The target was a cupin domain-containing protein from Flavobacteriaceae, with the sequence MKHSTILFVIVLFIAFNSTAQAQKKSTMAKMPSTKIISAVDVEEEIDGQSARVSTVEVTLQPKAESMPHRHPGPVYGYVLEGTYEFKVEGQPLRTLHPGDTFYEPLMALHEVGTNPSSNSITRVLAIVTHPRSAKNLVILEKAMEMAE

The starting design was a 70-residue minibinder with the sequence QLSDEEFFKVLKRLFKKRGVDVDDSDIKRLAKYVNKEGDDLAEEVIEYLENPDNTKDDLLYMAYYLIRQQ

Predicted starting complex, target first:
């Protein structure tokens, strides 16, 4: 009974809100969207551990931006489409275009990752070489904010 | 229309089903914010959690993204 009531409400809510969402922007559209294209266990080590290379496609809707975050391994990036505003600690703020590359050192703070366009998407590839043991590929600043 | 506590229980079950560890206090904060914002956001959050194309990192990111909007 409890599960049936929740399912019924969700189905009606989805149908009604699908129409409403067609008329206005999604609240979560400002978040990055990611897709792991591949994850390959490699023979090499990183940070003294067995490594995996994960290739991630990141899509940014107009004006979408990432929260400050870190990665448990170096990132080599490539801009596929659109404009990408990029800042990692220790490097200047850059405006990147298709064909441009970027680099994030292991555990460096990725400060800015933004699509500045109001009407076009941005897509980037992020290639992360990380320990196979890594629990998360994105490490948010939650604990770091409290230290200040 | 679900209460904050009812919605918290729904979200906690969905995060657990997806294998994503989020502290109960943070799930309560998420539930309260999403309920305050209304049914449109609640639907988006549930759809995001149920979409198998979203990774565990995506789900965790979404939770803290919304909490930070408070």
């Amino acid at each position: 009974m409890k599960h049936s009531t929740i399912l019924f409400v969700i189905v009606l809510f989805i149908a009604f809100n699908s129409t409403a969402q067609a008329q206005k922007k999604s609240t979560m559209a400002k978040m990055p969207s990611t897709k792991i294209i591949s994850a390959v266990d490699v023979e090499e080590e990183i940070d003294g551990q067995s490594a995996r290379v994960s290739t991630v496609e990141v899509t940014l809707q107009p004006k979408a931006e990432s929260m400050p975050h870190r990665h448990p391994g170096p990132v080599y990036g490539y801009v596929l489409e659109g404009t990408y505003e990029f800042k990692v600690e220790g490097q200047p703020l850059r405006t990147l275009h298709p064909g441009d590359t970027f680099y994030e050192p292991l555990m460096a703070l990725h400060e800015v990752g933004t699509n500045p366009s109001s009407n076009s998407i941005t897509r980037v590839l992020a290639i992360v070489t990380h320990p196979r043991s890594a629990k998360n590929l994105v490490i948010l600043e939650k604990a770091m904010e409290m230290a200040e | 229309q679900l209460s904050d506590e009812e919605f918290f229980k729904v979200l906690k079950r969905l995060f657990k089903k997806r294998g994503v560890d989020v502290d109960d206090s943070d799930i309560k904060r998420l539930a309260k914010y999403v309920n305050k914002e209304g049914d449109d956001l609640a639907e988006e959050v549930i759809e995001y959690l149920e979409n198998p194309d979203n990774t565990k990192d995506d789900l965790l990111y979404m939770a803290y993204y919304l909490i930070r909007q408070q």

The site combined a helical stretch of the target around T27 and M28, the M31–P32 loop and the strand after it, the loop bearing M67, and the segment from N136 to M146. The binder faced it mainly with helices 3 and 4. All structures and binding effects described here are model predictions, not experimental findings. Each design was built from the best design so far, and its changes were kept only where stated.

Compared with the starting design, the binder carrying Y64V+R68D showed a predicted gain in affinity. On helix 4, Y64 had lain against target L140 and hydrogen-bonded to K142. The smaller valine gave up that bond but added contact with target M67. Replacing R68 with aspartate traded a salt bridge to target E145 for one to K142. A compact hydrophobic group and an acid plausibly suited this patch of greasy side chains and lysine, though their contributions could not be separated. Both changes were kept.

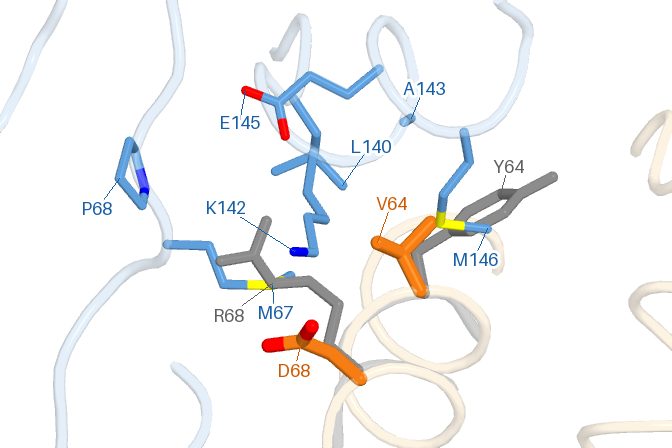
Y64V+R68D near target M67, L140, K142 and E145, with old side chains gray, new ones orange and target residues blue. Dashes in these pictures mark polar contacts in a single prediction; the text counts only contacts that most of the models share.

When E44A+Y61M was introduced, the modelled complex was much weaker. On helix 3, alanine touched target M28 where glutamate had touched K25. On helix 4, Y61 had rested against target M31, P32, M67 and L140 and hydrogen-bonded to the M67 backbone. Methionine lost that bond and the contacts with M31 and M67, so removing the ring was the likelier cause.

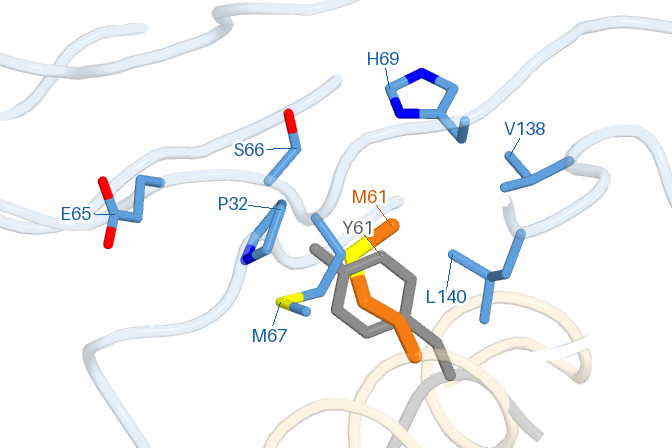
Y61M near target P32, S66, M67 and L140.

The L60Y+I67L variant was predicted to grip the target more tightly. L60 had only grazed target L140, whereas the longer tyrosine reached A143, perhaps covering more nonpolar surface. Farther along helix 4, leucine retained the contact that I67 had made with target M146. Both changes were carried forward.

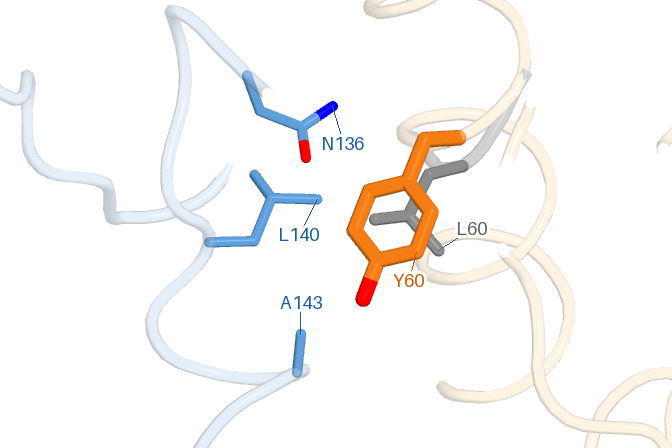
L60Y near target N136, L140 and A143.

Relative to the best design so far, D21H+L41N brought a predicted loss of affinity. The binder's loop residue D21 had formed a salt bridge with target K135, and L41 on helix 3 had leaned against target T27. Neither replacement found a lasting partner, so the lost charge pair, the lost nonpolar contact or both could have been responsible.

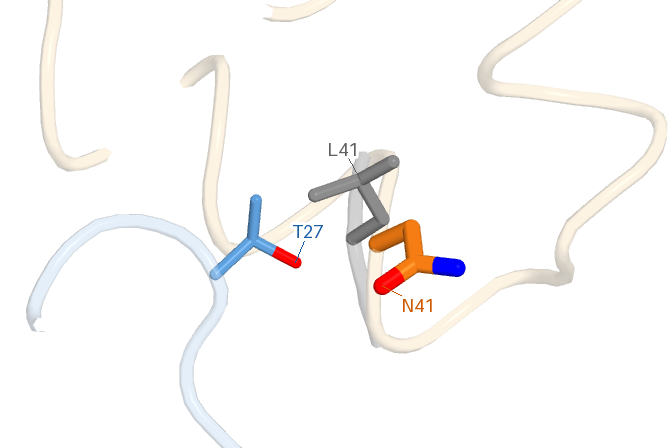
L41N beside target T27.

With Y48L+V64M, the computed complex was far weaker. Y48 on helix 3 had spanned target M28 and M31, but leucine reached only M28. V64 had nestled among target M67, L140, K142, A143 and M146, while methionine retained only L140. Although longer, methionine touched less, suggesting that this hollow favored a short, branched side chain.

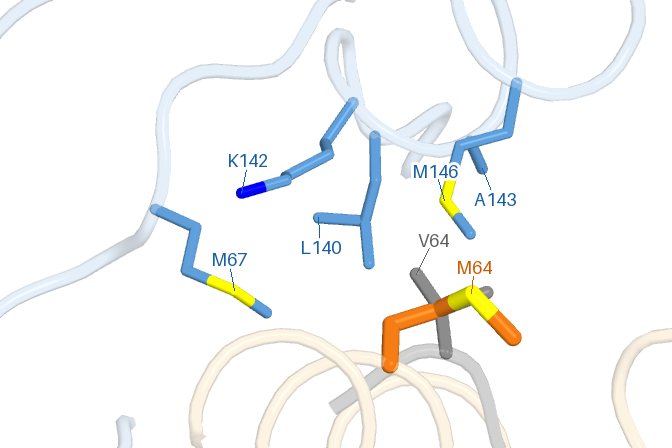
V64M among target M67, L140, K142, A143 and M146.

The predicted grip of the D57R+L66K variant was much looser, and it could not be placed on the target with confidence. D57, early in helix 4, had hydrogen-bonded to target N136 and the L137 backbone, and L66 had brushed T27 and M28. Arginine reversed the charge and added bulk, while lysine put a charge in a hydrophobic position. Either might have disrupted the fit.

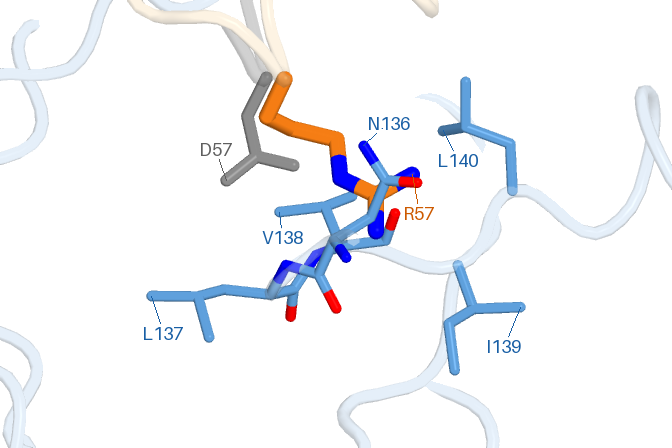
D57R laid onto the earlier design's pose, near target N136, L137 and V138.

Against the best design so far, the binder carrying E44D+Y65W lost predicted affinity. E44 had touched target K25 and M28 and hydrogen-bonded to the M28 backbone. The shorter aspartate touched K24 and M28 without that bond. On helix 4, tryptophan kept the contacts of Y65 with target M31 and M67 and added K30, yet binder T55 lost its hold on target T34. The larger ring may have nudged the binder out of place.

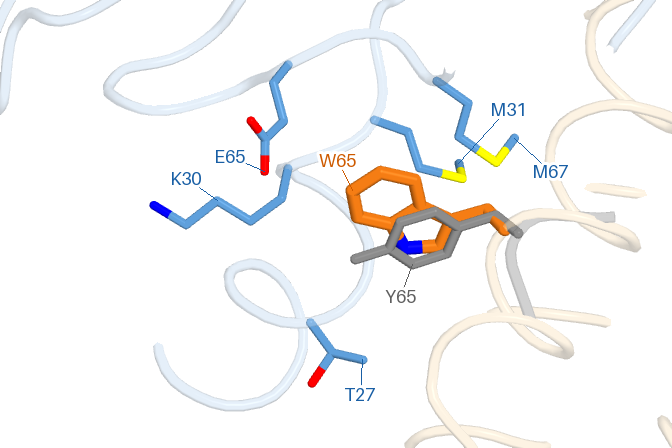
Y65W near target K30, M31 and M67.

Introducing E44R+L66I made the modelled complex much weaker. Arginine lost the hydrogen bond to the target M28 backbone and brought a positive charge close to K25, a probable source of repulsion in this lysine-rich stretch. Isoleucine at binder position 66, like leucine, made only glancing contact, although an effect on the binder's own fold could not be excluded.

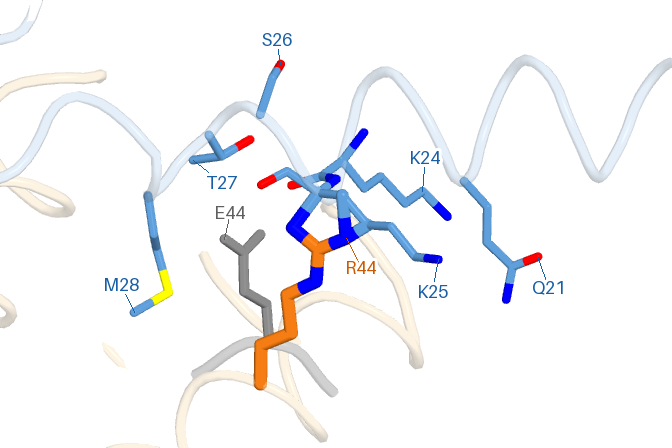
E44R near target K24, K25 and M28.

The D58Y+Y61H variant was expected to hold the target far more loosely. D58 on helix 4 had lain against target S33 and hydrogen-bonded to both the side chain and backbone of T34. Tyrosine abandoned that strand for M31. Histidine at binder position 61 kept target M31 and L140 but lost P32, M67 and the backbone bond. The binder shifted, plausibly because neighboring anchors had failed together.

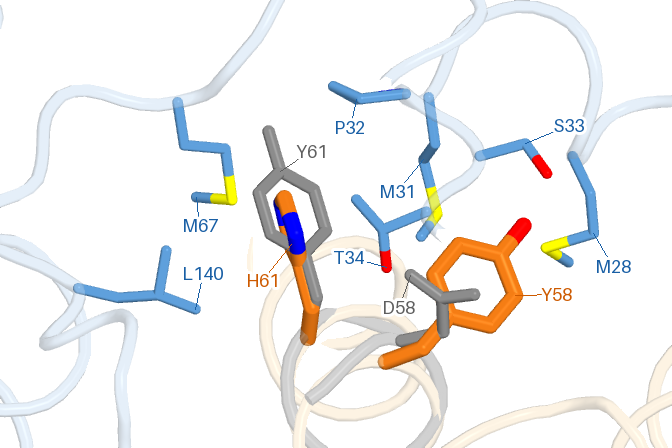
D58Y+Y61H near target M31, S33, T34 and M67.

Compared with the best design so far, Y61F+Y65F lowered the predicted affinity. Both phenylalanines preserved the nonpolar contacts of the tyrosines, with F61 adding target S66 and F65 adding K30. Without a hydroxyl, however, F61 made no hydrogen bond to the target M67 backbone. The loss was smaller than in the designs with methionine or histidine there, consistent with useful roles for both ring and hydroxyl, though each design carried a second change.

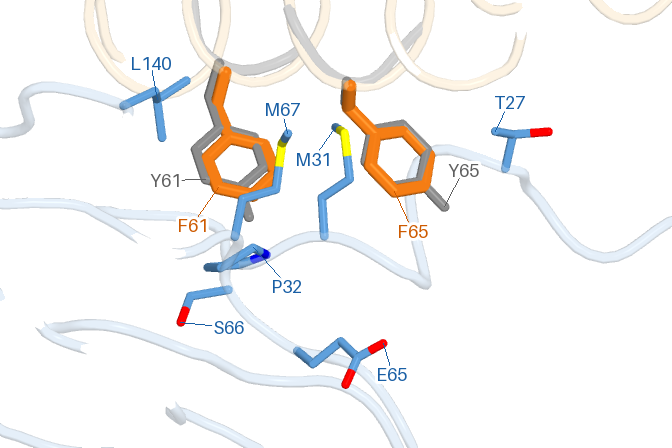
Y61F+Y65F near target M31, P32, S66 and M67.

When V64M+Y65F was introduced, the predicted complex was much weaker. Methionine again touched only target L140, while F65 again met K30, M31 and M67. Both designs containing V64M had now fared very poorly with different companion changes, strengthening the inference that methionine fitted this position badly.

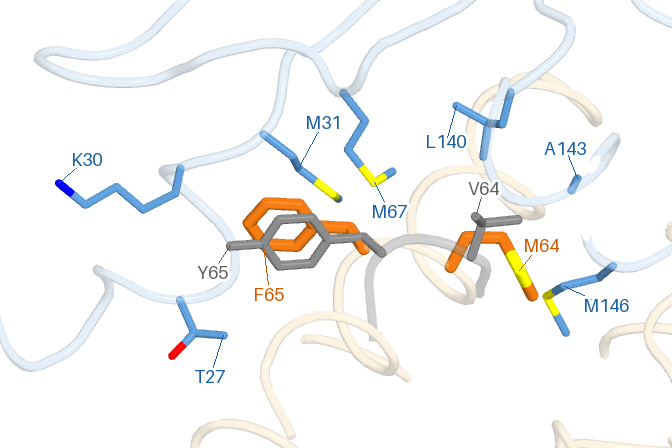
V64M+Y65F near target M31, M67, L140 and M146.

The modelled grip of the E44D+D57T variant was about the same as before. D44 again lacked the bond to the target M28 backbone, and threonine exchanged the hydrogen bonds of D57 to target N136 and L137 for contact with V138. Those bonds therefore seemed dispensable. Unless threonine was compensating for E44D, the result also pointed to Y65W as the costly change in the earlier pair.

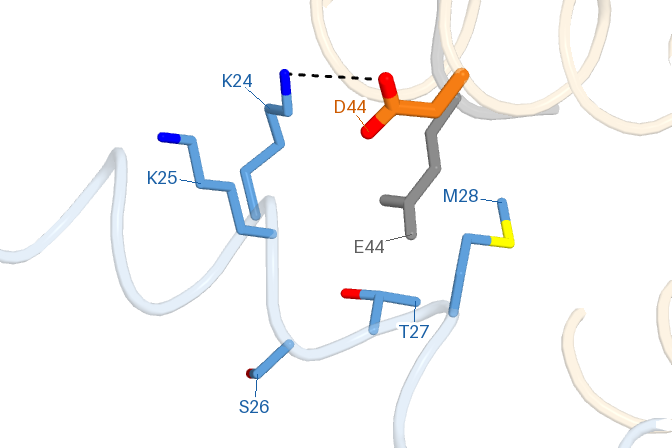
E44D near target K24, K25 and M28.

Relative to the best design so far, the binder carrying Y65L+L67F showed a large predicted loss of affinity. Leucine still touched target M31 and M67, and phenylalanine still touched M146, so the contacts did not explain the result.

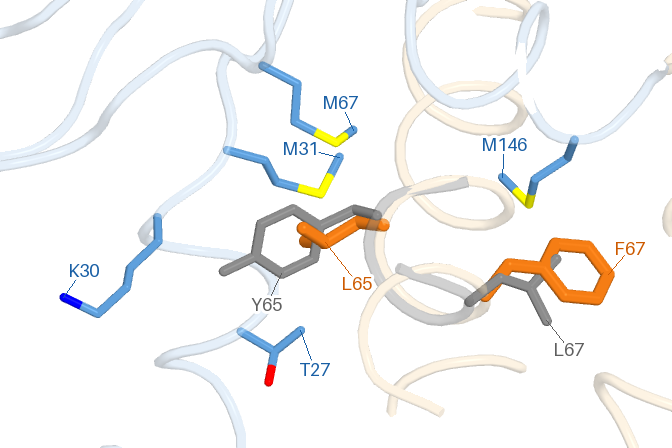
Y65L+L67F near target M31, M67 and M146.

With D26M+N54V, the computed complex was tighter. D26 on helix 2 had by now lost its starting salt bridge to target K142, and methionine only skimmed M146. Loop position 54 had no persistent target contact before or after. Elsewhere, binder E44 gained a hydrogen bond to target T27, while Y48 lost contact with M31. The benefit may have been indirect, and both changes were kept.

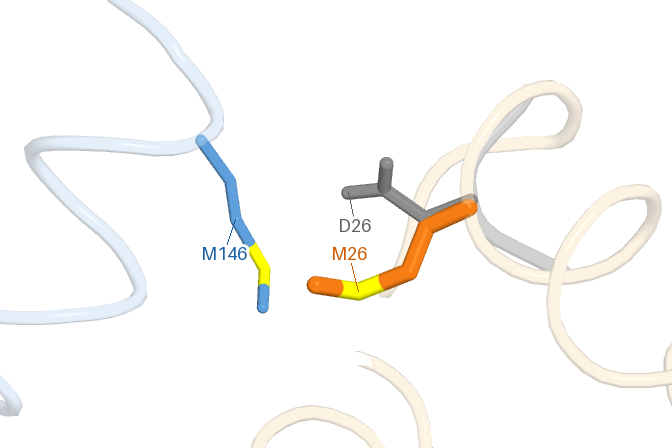
D26M beside target M146.

The K9E+D23P variant's predicted grip was essentially unchanged. Neither position, on helix 1 and in a loop respectively, engaged the target before or after, which probably explained why a charge reversal and a proline were tolerated.

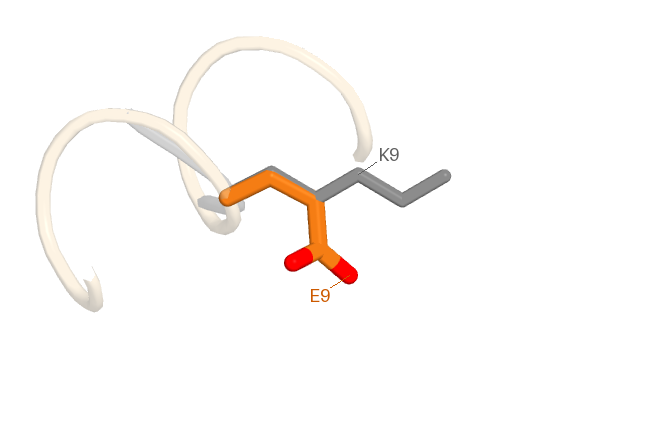
K9E, with the old binder laid onto the new pose and no target residue close enough to draw.

In comparison with the best design so far, D68S+Q70A left the predicted affinity about the same. Serine still touched target K142 but gave up the salt bridge, and the binder's terminal residue stayed clear of the target. The bridge thus appeared nonessential, although a new one between binder D40 and target K24 may have offset its loss.

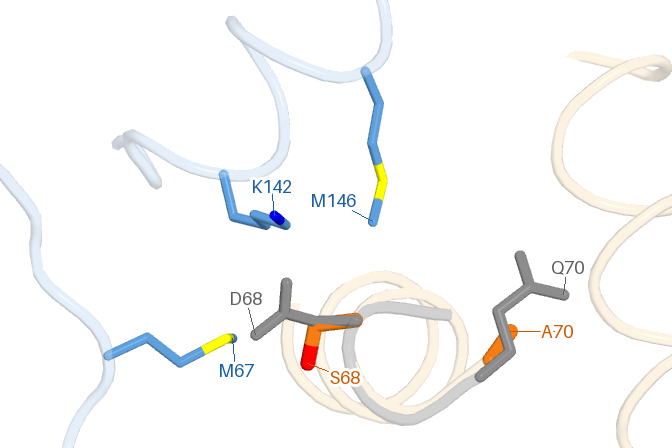
D68S+Q70A with target M67, K142 and M146.

When E43K+D58E was introduced, the modelled complex was weaker. E43 on helix 3 had been at the fringe of target K24, and lysine made no stable contact. Glutamate at binder position 58 kept the bond to the target T34 backbone but lost the bond to its side chain and the close fit against S33 and T34. The acid was probably too long, though the added positive charge could also have contributed.

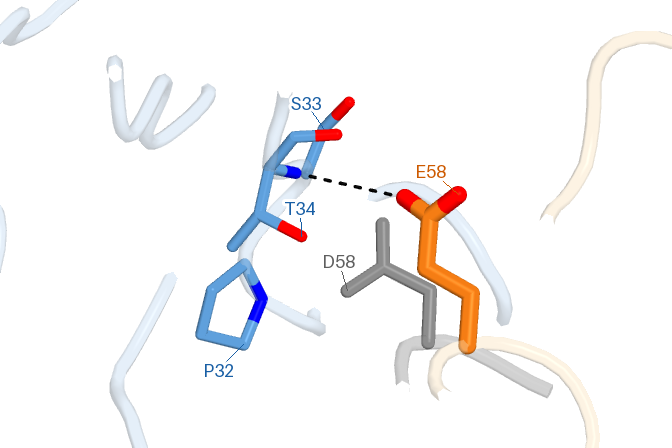
D58E near target P32, S33 and T34.

The best design overall combined Y64V+R68D, L60Y+I67L and D26M+N54V. It was predicted to bind far better than the starting design, with a confidently modelled interface, and its sequence was QLSDEEFFKVLKRLFKKRGVDVDDSMIKRLAKYVNKEGDDLAEEVIEYLENPDVTKDDLYYMAVYLLDQQ

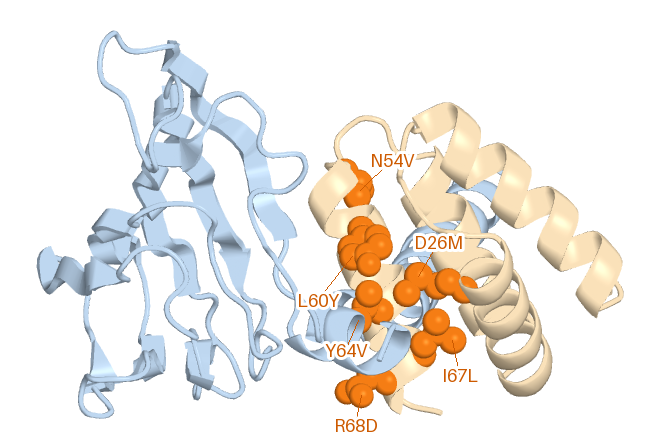
The final complex, with the target pale blue, the binder pale orange and side chains that differ from the start as orange spheres.

The predictions favored an interface centered on binder helix 4, with the caution that every change was made as part of a pair. Position 61 did best as tyrosine, lying among target M31, P32 and L140 and hydrogen-bonding to the M67 backbone. Position 64 suited a compact valine between target M67, L140 and M146, and position 58 a short acid bonded to target T34. Around these, the best design placed Y60 against target L140 and A143, Y65 against M31 and M67, and L67 against M146. Helix 3 supplied L41 and Y48 to cover target T27 and M28, and acids at 44 and 47 near K24. The salt bridge from binder D68 and the hydrogen bonds from D57 appeared replaceable.

The predictions argued against methionine at binder position 64, replacing either tyrosine at 61 or 65, lengthening the side chain at 58, and putting arginine at 44 or 57. On this target, close fit and well-placed hydrogen bonds appeared to matter more than added bulk.